# Reading a minibinder's interface with ATP phosphoribosyltransferase

Target, ATP phosphoribosyltransferase from Brachyspira hyodysenteriae: MINIALPKGRLVNKVYTLFEKIGYENKELLEDNRKLVFENKDKNVRYLIVKPSDVGIYVEKGVADIGIVGKDILLENNHDVYELLDLKFGKCRVCMASVNGYKEDIERRLRVATKYVNISKNYFNSINRDVEIIKLNGSIELAPILNLSDVIVDIVETGSTLRENNLTVIKEIIDYISARLIVNKVSYKFKNDLIKTIIKNIEEVL

Starting minibinder, 72 residues: QPYLTPAVFRSIFNKLYRMAKRGNPEAQRAYDYLRDRYGDDDYARRDENGDDFDEDDDEDFLRILRAFARQQ

Computed backbone of the complex, before any changes:
């Protein structure tokens, strides 16, 4: 039995399509009625539907043998896993953004609202910019609008959410993020043939 | 605030309403305060489908609003 951690949210439809292409689908994954655990008994796989931020933890701790997760999460958390495949979908960027017409005051410590604390620290350290990081898990776009922060750092796909909130990209911090396949290190050793078969099937339809 | 448009303000009201319906007493107080001060638009504020509850997002939303209130 191979346990596969799949992320809720923006990647889920692409993941369903991928598994359908390789014959590992479960019909219930396509239904509106969302269970959190699904099986394909013929392929001896079980799917665990979890928050994107938890996929890396599930794989690192061995609850899942395989996970699919955005590179943004891997860069932020640096999980102890093997990253074996770029799936080439779920493409986005990590950007710094703020309100339209924003003018930076370089004389003042910059207030940055983000859920990507480590990505942000690394970037601002690299340009020697003194910042205060304000960790938020949601409602990030409101922070500069309501003056909790000067800027945000967040993932950006099309930019529509920023435009709807009268925000503009100031800087592209990471220009390429995509969905990645990750594997538990112990599982890779002891379930090698099963895991390599799944990876090979995925590679053939990318 | 020039960035606090009517659409953004309405979104804030709607979120507070949904949080209050879930039993958040601070959201209820904030909703009542803003309604009394800035007006009332209750009839359009139902979350009909597909909105997953997230306690961390709710708490961060309130943290942002508290910070904004202190600036007033």
């Amino acid at each position: 039995m191979i346990n596969i951690a799949l992320p809720k949210g923006r990647l889920v439809n692409k993941v369903y399509t991928l598994f359908e292409k390789i014959g590992y689908e479960n019909k219930e994954l396509l239904e509106d009625n969302r269970k959190l655990v699904f099986e394909n008994k013929d392929k001896n796989v079980r799917y665990l539907i979890v928050k994107p931020s938890d996929v890396g933890i599930y794989v690192e701790k061995g609850v899942a043998d395989i996970g699919i997760v955005g590179k943004d999460i891997l860069l932020e958390n640096n999980h102890d896993v093997y990253e074996l495949l770029d799936l080439k979908f779920g493409k986005c960027r990590v950007c710094m953004a703020s309100v339209n017409g924003y003018k930076e005051d370089i004389e003042r410590r910059l207030r940055v609202a983000t859920k990507y604390v480590n990505i942000s620290k690394n970037y601002f350290n690299s340009i020697n910019r003194d910042v205060e990081i304000i960790k938020l898990n949601g409602s990030i776009e409101l922070a500069p609008i309501l003056n909790l922060s000067d800027v945000i750092v967040d993932i950006v796909e099309t930019g529509s959410t920023l435009r709807e909130n009268n925000l503009t990209v100031i800087k592209e911090i990471i220009d390429y993020i995509s969905a990645r396949l990750i594997v538990n290190k112990v599982s890779y050793k002891f379930k090698n043939d099963l895991i390599k078969t799944i990876i090979k099937n995925i590679e053939e339809v990318l | 605030q020039p960035y606090l448009t009517p659409a953004v303000f309405r979104s804030i009201f709607n979120k507070l309403y949904r949080m209050a319906k879930r039993g958040n007493p601070e959201a209820q107080r904030a909703y009542d305060y803003l309604r009394d001060r800035y007006g009332d638009d209750d009839y359009a504020r139902r979350d009909e489908n597909g909105d997953d509850f997230d306690e961390d997002d709710d708490e961060d939303f309130l943290r942002i609003l508290r910070a904004f209130a202190r600036q007033q």

The target site combines a hydrophobic helical stretch, including L142 and L146, with neighboring loops and strands that offer hydrogen bonds. The starting binder meets it with helix 3 and its N-terminal loop. Every structure and binding outcome here is computed rather than measured. Each variant is made from, and compared with, the baseline, meaning the best design so far.

## Helices 3 and 1

Q: Does predicted binding survive F61G, R63L and F68V intact?

A: No, it weakens greatly, and the baseline stays. In binder helix 3, F61 rests against target S139 and L142, R63 hydrogen-bonds to the backbone of target K135, and F68 covers target L146. The variant cannot be placed reliably on the target. Losing aromatic surface and a hydrogen-bond donor plausibly explains this, though no swap is isolated.

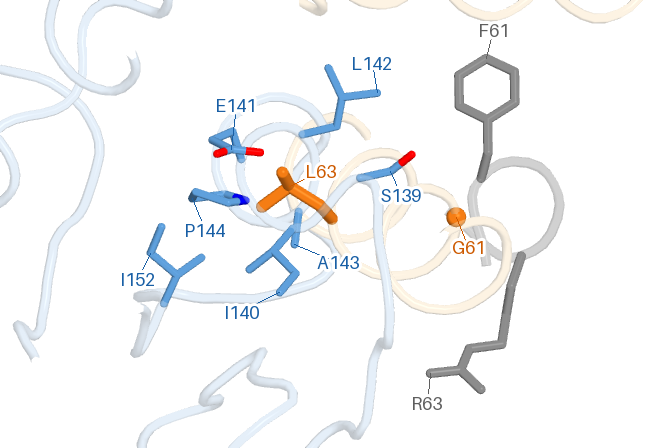
F61G and R63L are overlaid on the baseline's pose near target S139 and L142, with old side chains gray, new ones orange and target residues blue. The close-ups each come from a single predicted structure, whose polar contacts are dashed; the discussion ignores those that don't recur across predictions.

Q: Does pairing D57Y with I64N improve predicted binding, or is it a liability?

A: It's a severe liability in the model, and neither swap is kept. Binder D57 lies against target G138 and hydrogen-bonds to S139, while binder I64 nestles among target L136, S139, L142, L146 and L148. No dependable pose emerges afterward. Polar asparagine probably suits that leucine-rich pocket poorly, and tyrosine may crowd the target loop.

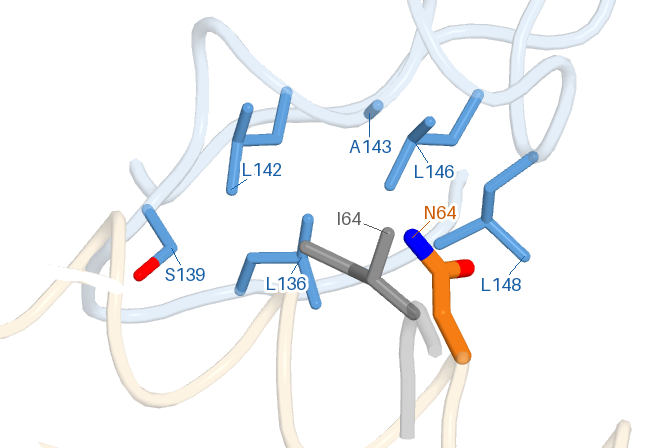
I64N is overlaid on the baseline's pose among target L136, L142, L146 and L148.

Q: Would S11R with D40S be expected to raise or lower binding?

A: Raise it, most likely, and this becomes the baseline. In binder helix 1, S11 has no lasting target contact, whereas the longer R11 hydrogen-bonds to target N165. Binder D56 also gains a salt bridge to target K51. Binder loop position 40 makes no stable contact either way, so arginine's reach is an appealing explanation, though it is not tested alone.

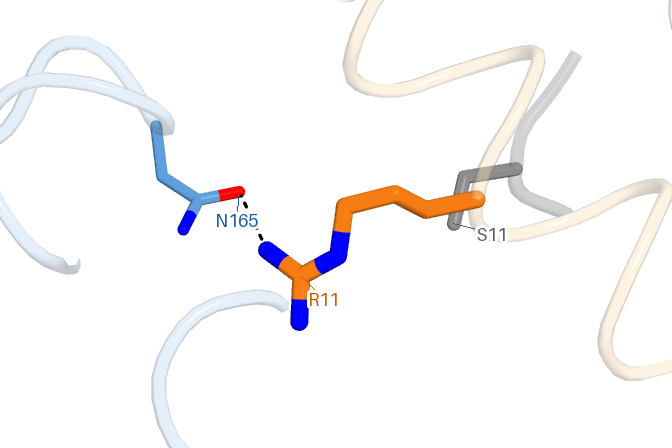
S11R is shown beside target N165.

Q: Is this binder improved by D56E and D57E?

A: It appears not; predicted binding is about the same, so the baseline stands. In helix 3, binder E56 trades the salt bridge with target K51 for a hydrogen bond to N137. Binder E57 stays against target G138 but loses the bonds to S139. Those polar contacts seem replaceable, at least when both binder residues remain acidic.

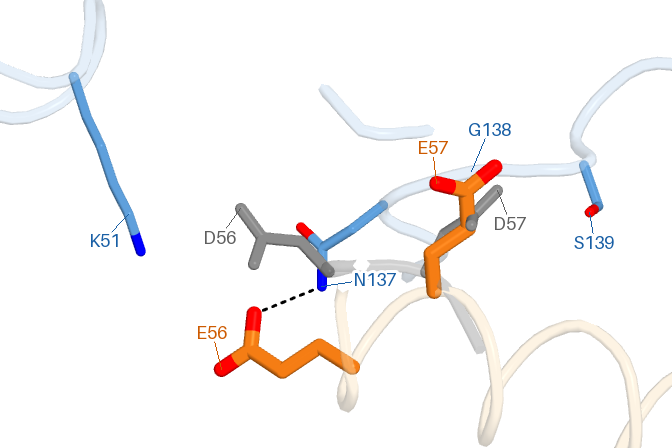
D56E and D57E are shown with target K51, N137, G138 and S139.

Q: Is the V8L, I12V, D57Q variant predicted to bind more tightly than the baseline?

A: No; modelled binding is far weaker, and the swaps are dropped. In the baseline, helix 1 sets V8 against target I145 and I12 against target L142, while binder D57 bonds to target S139. The variant has no trustworthy pose. Reshaping the hydrophobic face of helix 1, removing the charge at binder position 57, or both may be responsible.

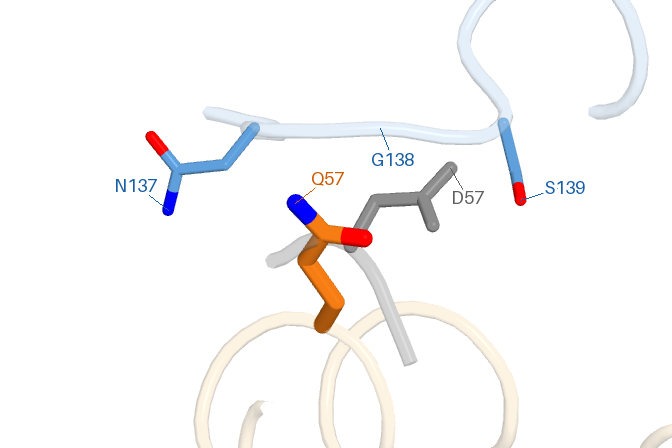
D57Q is shown near target N137, G138 and S139.

## The N-terminal loop

Q: Does predicted binding survive Q1N and Y33W intact?

A: Yes, and the prediction improves, giving a new baseline. Binder Q1 has no steady partner, but N1 hydrogen-bonds to the backbone of target I145. Binder Y3 gains a bond to the backbone of target N100, and binder L4 regains its starting contact with target L146. Position 33, in binder helix 2, holds no target contact before or after. A better-seated loop may explain the gain, although an indirect effect of tryptophan remains possible.

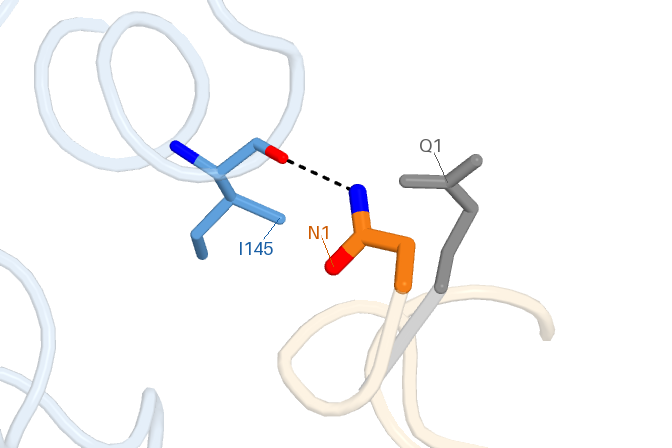
Q1N is shown beside target I145.

Q: Does pairing Y3K with L4M improve predicted binding, or is it a liability?

A: It's a predicted liability, and the baseline stays. Binder Y3 lies against target V99 and I145 and bonds to N100; lysine keeps only the V99 contact. Binder M4 meets target L146 as leucine does. Binder I12 also reaches that residue, but binder N1 loses its bond to target I145. A flexible, charged chain probably anchors the loop less well than a broad ring.

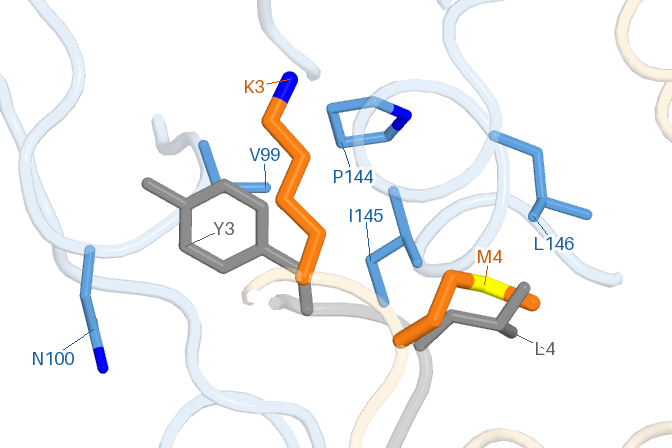
Y3K and L4M are shown with target V99, N100, I145 and L146.

## The rim of the interface and beyond

Q: Would D56E, D57E and A67H together be expected to raise or lower binding?

A: Raise it, most likely, and all three enter the baseline. In helix 3, binder A67 only grazes target L148, whereas histidine presses against it and hydrogen-bonds to the backbone of target N147. The glutamates again give up the bonds to target K51 and S139, leaving binder E56 brushing target N137 and binder E57 against target G138.

Elsewhere, binder D60 gains a bond to target N137, binder Q71 loses its bonds to target N147, and binder I64 leaves target L148. Because the glutamate pair is neutral on an earlier baseline, histidine is the likely source of the gain, perhaps because its ring offers both packing and hydrogen bonding.

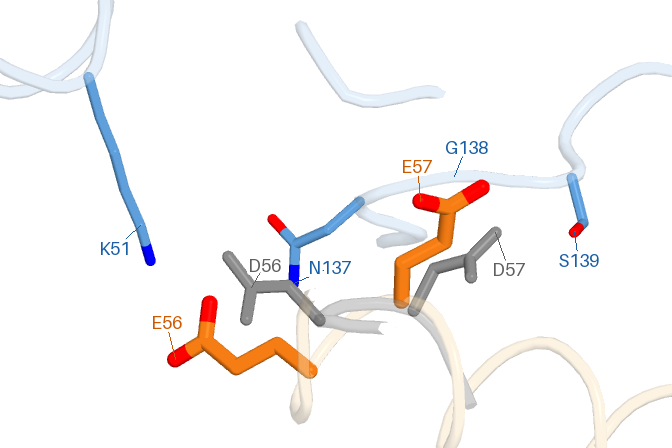
D56E and D57E are drawn beside target K51, N137, G138 and S139.

Q: Is this binder improved by F9L and Y43T?

A: It appears so; predicted binding improves, and both swaps carry forward. Neither binder position 9, in helix 1, nor 43, in a loop, holds a target contact before or after. Binder D60 even loses its recently added bond to target N137. The contacts do not explain this result.

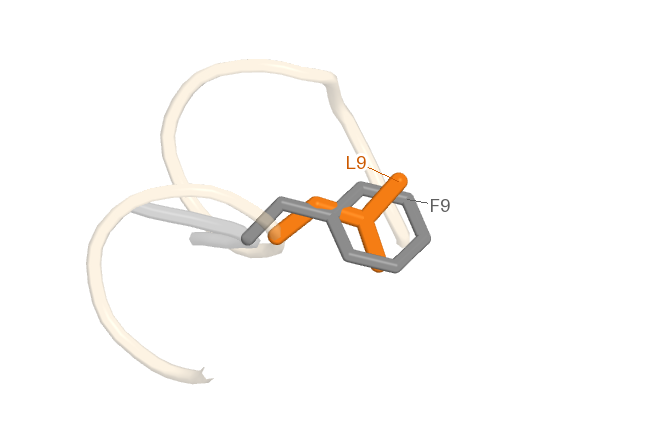
F9L is shown with no target residue near enough to draw.

Q: Is the V8I, R11L, H67A variant predicted to bind more tightly than the baseline?

A: No; computed binding is weaker, so the baseline holds. Binder I8 keeps valine's contact with target I145 and adds N165, but binder L11 only skims N165, without arginine's hydrogen bond. Binder A67 loses the bond to target N147 and most contact with L148, while binder Q71 and I64 return to those respective partners. The loss is consistent with the arginine and histidine being useful, though the swaps cannot be separated.

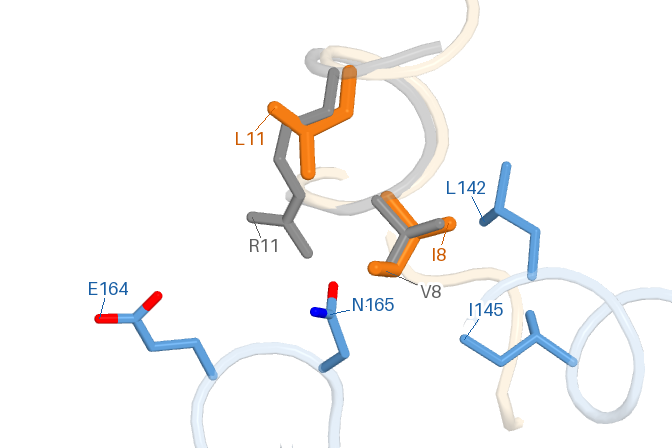
V8I and R11L are shown with target L142, I145, E164 and N165.

Q: Does predicted binding survive V8D and H67K intact?

A: No, it falls sharply, and neither swap is kept. Binder V8 normally meets target I145, and binder H67 engages target N147 and L148; the variant yields no reliable pose. Both swaps put charge beside hydrophobic side chains, where shedding water is probably costly.

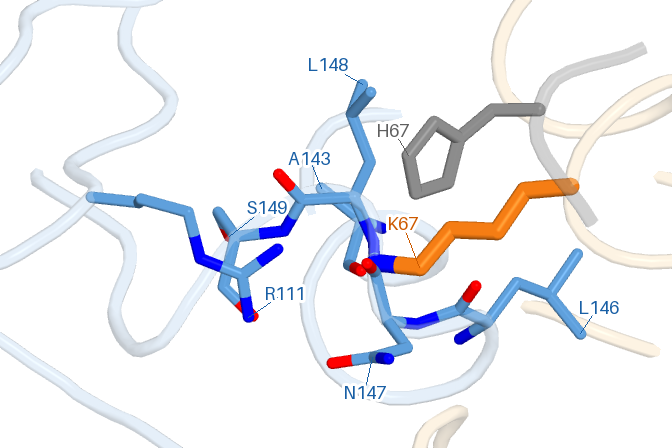
H67K is overlaid on the baseline's pose near target R111, N147 and L148.

## The leucine-lined pocket and its neighbors

Q: Does pairing Y3I with I64L improve predicted binding, or is it a liability?

A: It's a major liability in the model, and the baseline stays. Binder I3 keeps target I145 but loses V99 and the N100 bond. Binder L64 exchanges target L136 and L146 for A143 and L148. Binder N1, L4 and I12 also lose contacts, and new links from binder R11 to target E141 and binder D60 to target N137 do not compensate. Leucine matches isoleucine in size, so its different branching, the missing tyrosine or both may unsettle the fit.

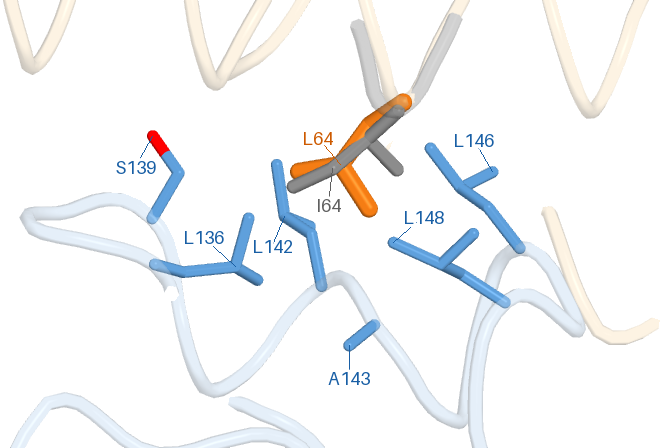
I64L is shown among target L136, L142, A143, L146 and L148.

Q: Would Y3F, F61H and I64F together be expected to raise or lower binding?

A: Lower it, most likely by a lot, so the swaps are dropped. Binder F3 retains tyrosine's packing but not the bond to target N100. Binder H61 scarcely reaches target S139 and L142, which F61 covers. Binder F64 adds target A143 and L148, while binder L4 loses target L146. Binder R11 and E56 gain contacts with target E141 and N137, respectively. The added contacts apparently cannot offset a poorer fit elsewhere.

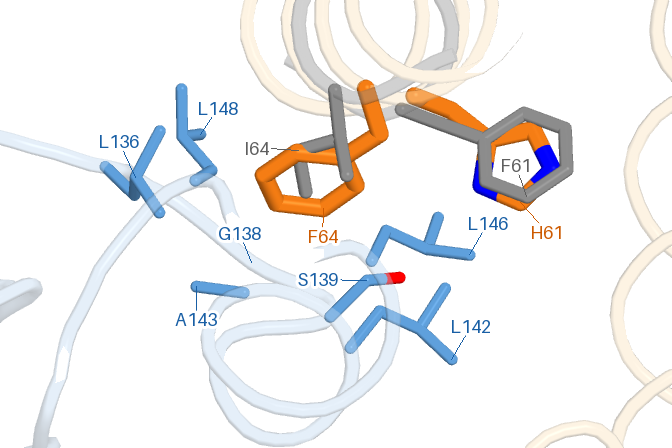
I64F and F61H are shown with target L136, S139, L142 and L146.

Q: Is this binder improved by I12F and I64T?

A: It appears not; predicted binding worsens greatly, and the baseline stands. Binder F12 keeps target L142 and adds L146. Binder T64 touches target L146 and L148 but gives up L136, S139 and L142, and binder Y3 loses its bond to target N100. The smaller, more polar threonine probably underfills the pocket.

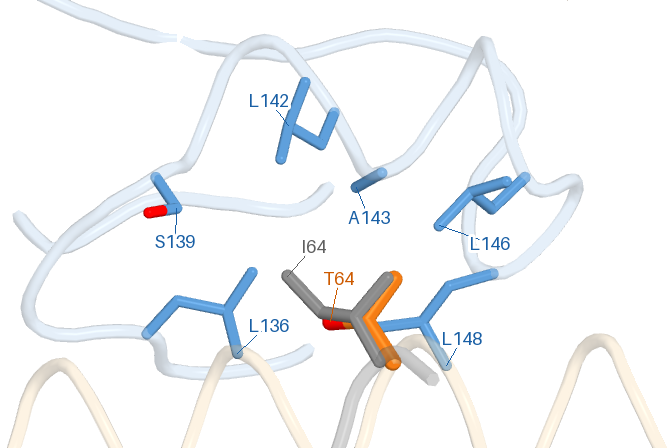
I64T is shown among target L136, S139, L142, L146 and L148.

Q: Is the R11K, I64F variant predicted to bind more tightly than the baseline?

A: No; modelled binding is much weaker, and neither swap is kept. Binder K11 only brushes target N165, losing the hydrogen bond. Binder F64 trades target L142 and L146 for A143 and L148. Binder L4, I12 and F61 each lose packing, although binder D60 gains a bond to target N137. The bulky ring may pry the surfaces apart, and lysine's shorter reach may contribute.

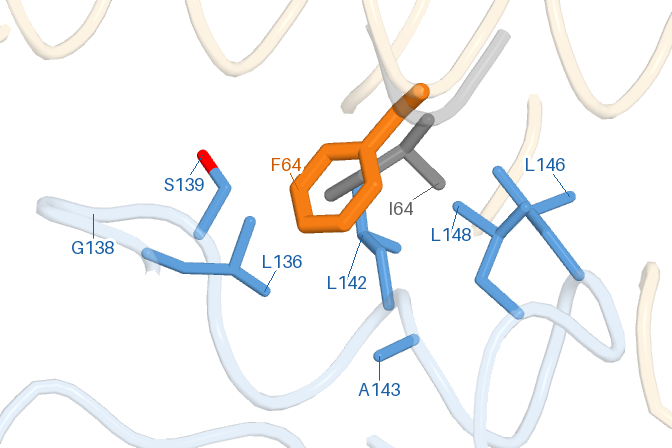
I64F is shown among target L136, S139, L142, A143, L146 and L148.

## The whole interface

The best design overall carries Q1N, F9L, S11R, Y33W, D40S, Y43T, D56E, D57E and A67H. It is predicted to bind far better than the start, with a confidently modelled interface.

Final sequence: NPYLTPAVLRRIFNKLYRMAKRGNPEAQRAYDWLRDRYGSDDTARRDENGDDFDEEEDEDFLRILRHFARQQ

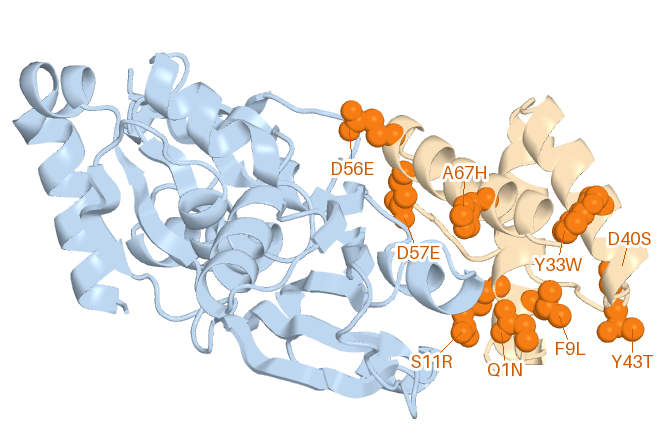
The final complex shows the target in pale blue and the binder in pale orange, with side chains that differ from the start as orange spheres.

The predictions favor a closely fitted hydrophobic center. Binder I64 sits among target L136, S139, L142 and L146, flanked by the binder's aromatic F61 and F68. The binder's aliphatic L4, V8 and I12 cover target L146, I145 and L142, respectively. Every variant replacing I64 fares far worse, though always alongside other swaps.

Around that center, the predictions favor residues that hydrogen-bond to the target backbone: binder N1 to target I145, Y3 to target N100, D60 to target N137, R63 to target K135 and H67 to target N147. Binder R11 adds a long reach to target N165, and either aspartates or glutamates serve at binder positions 56 and 57.

They disfavor variants that resize or reshape binder I64, strip the aromatic residues from helix 3, replace binder Y3, or set charged or strongly polar groups against the target's hydrophobic patch.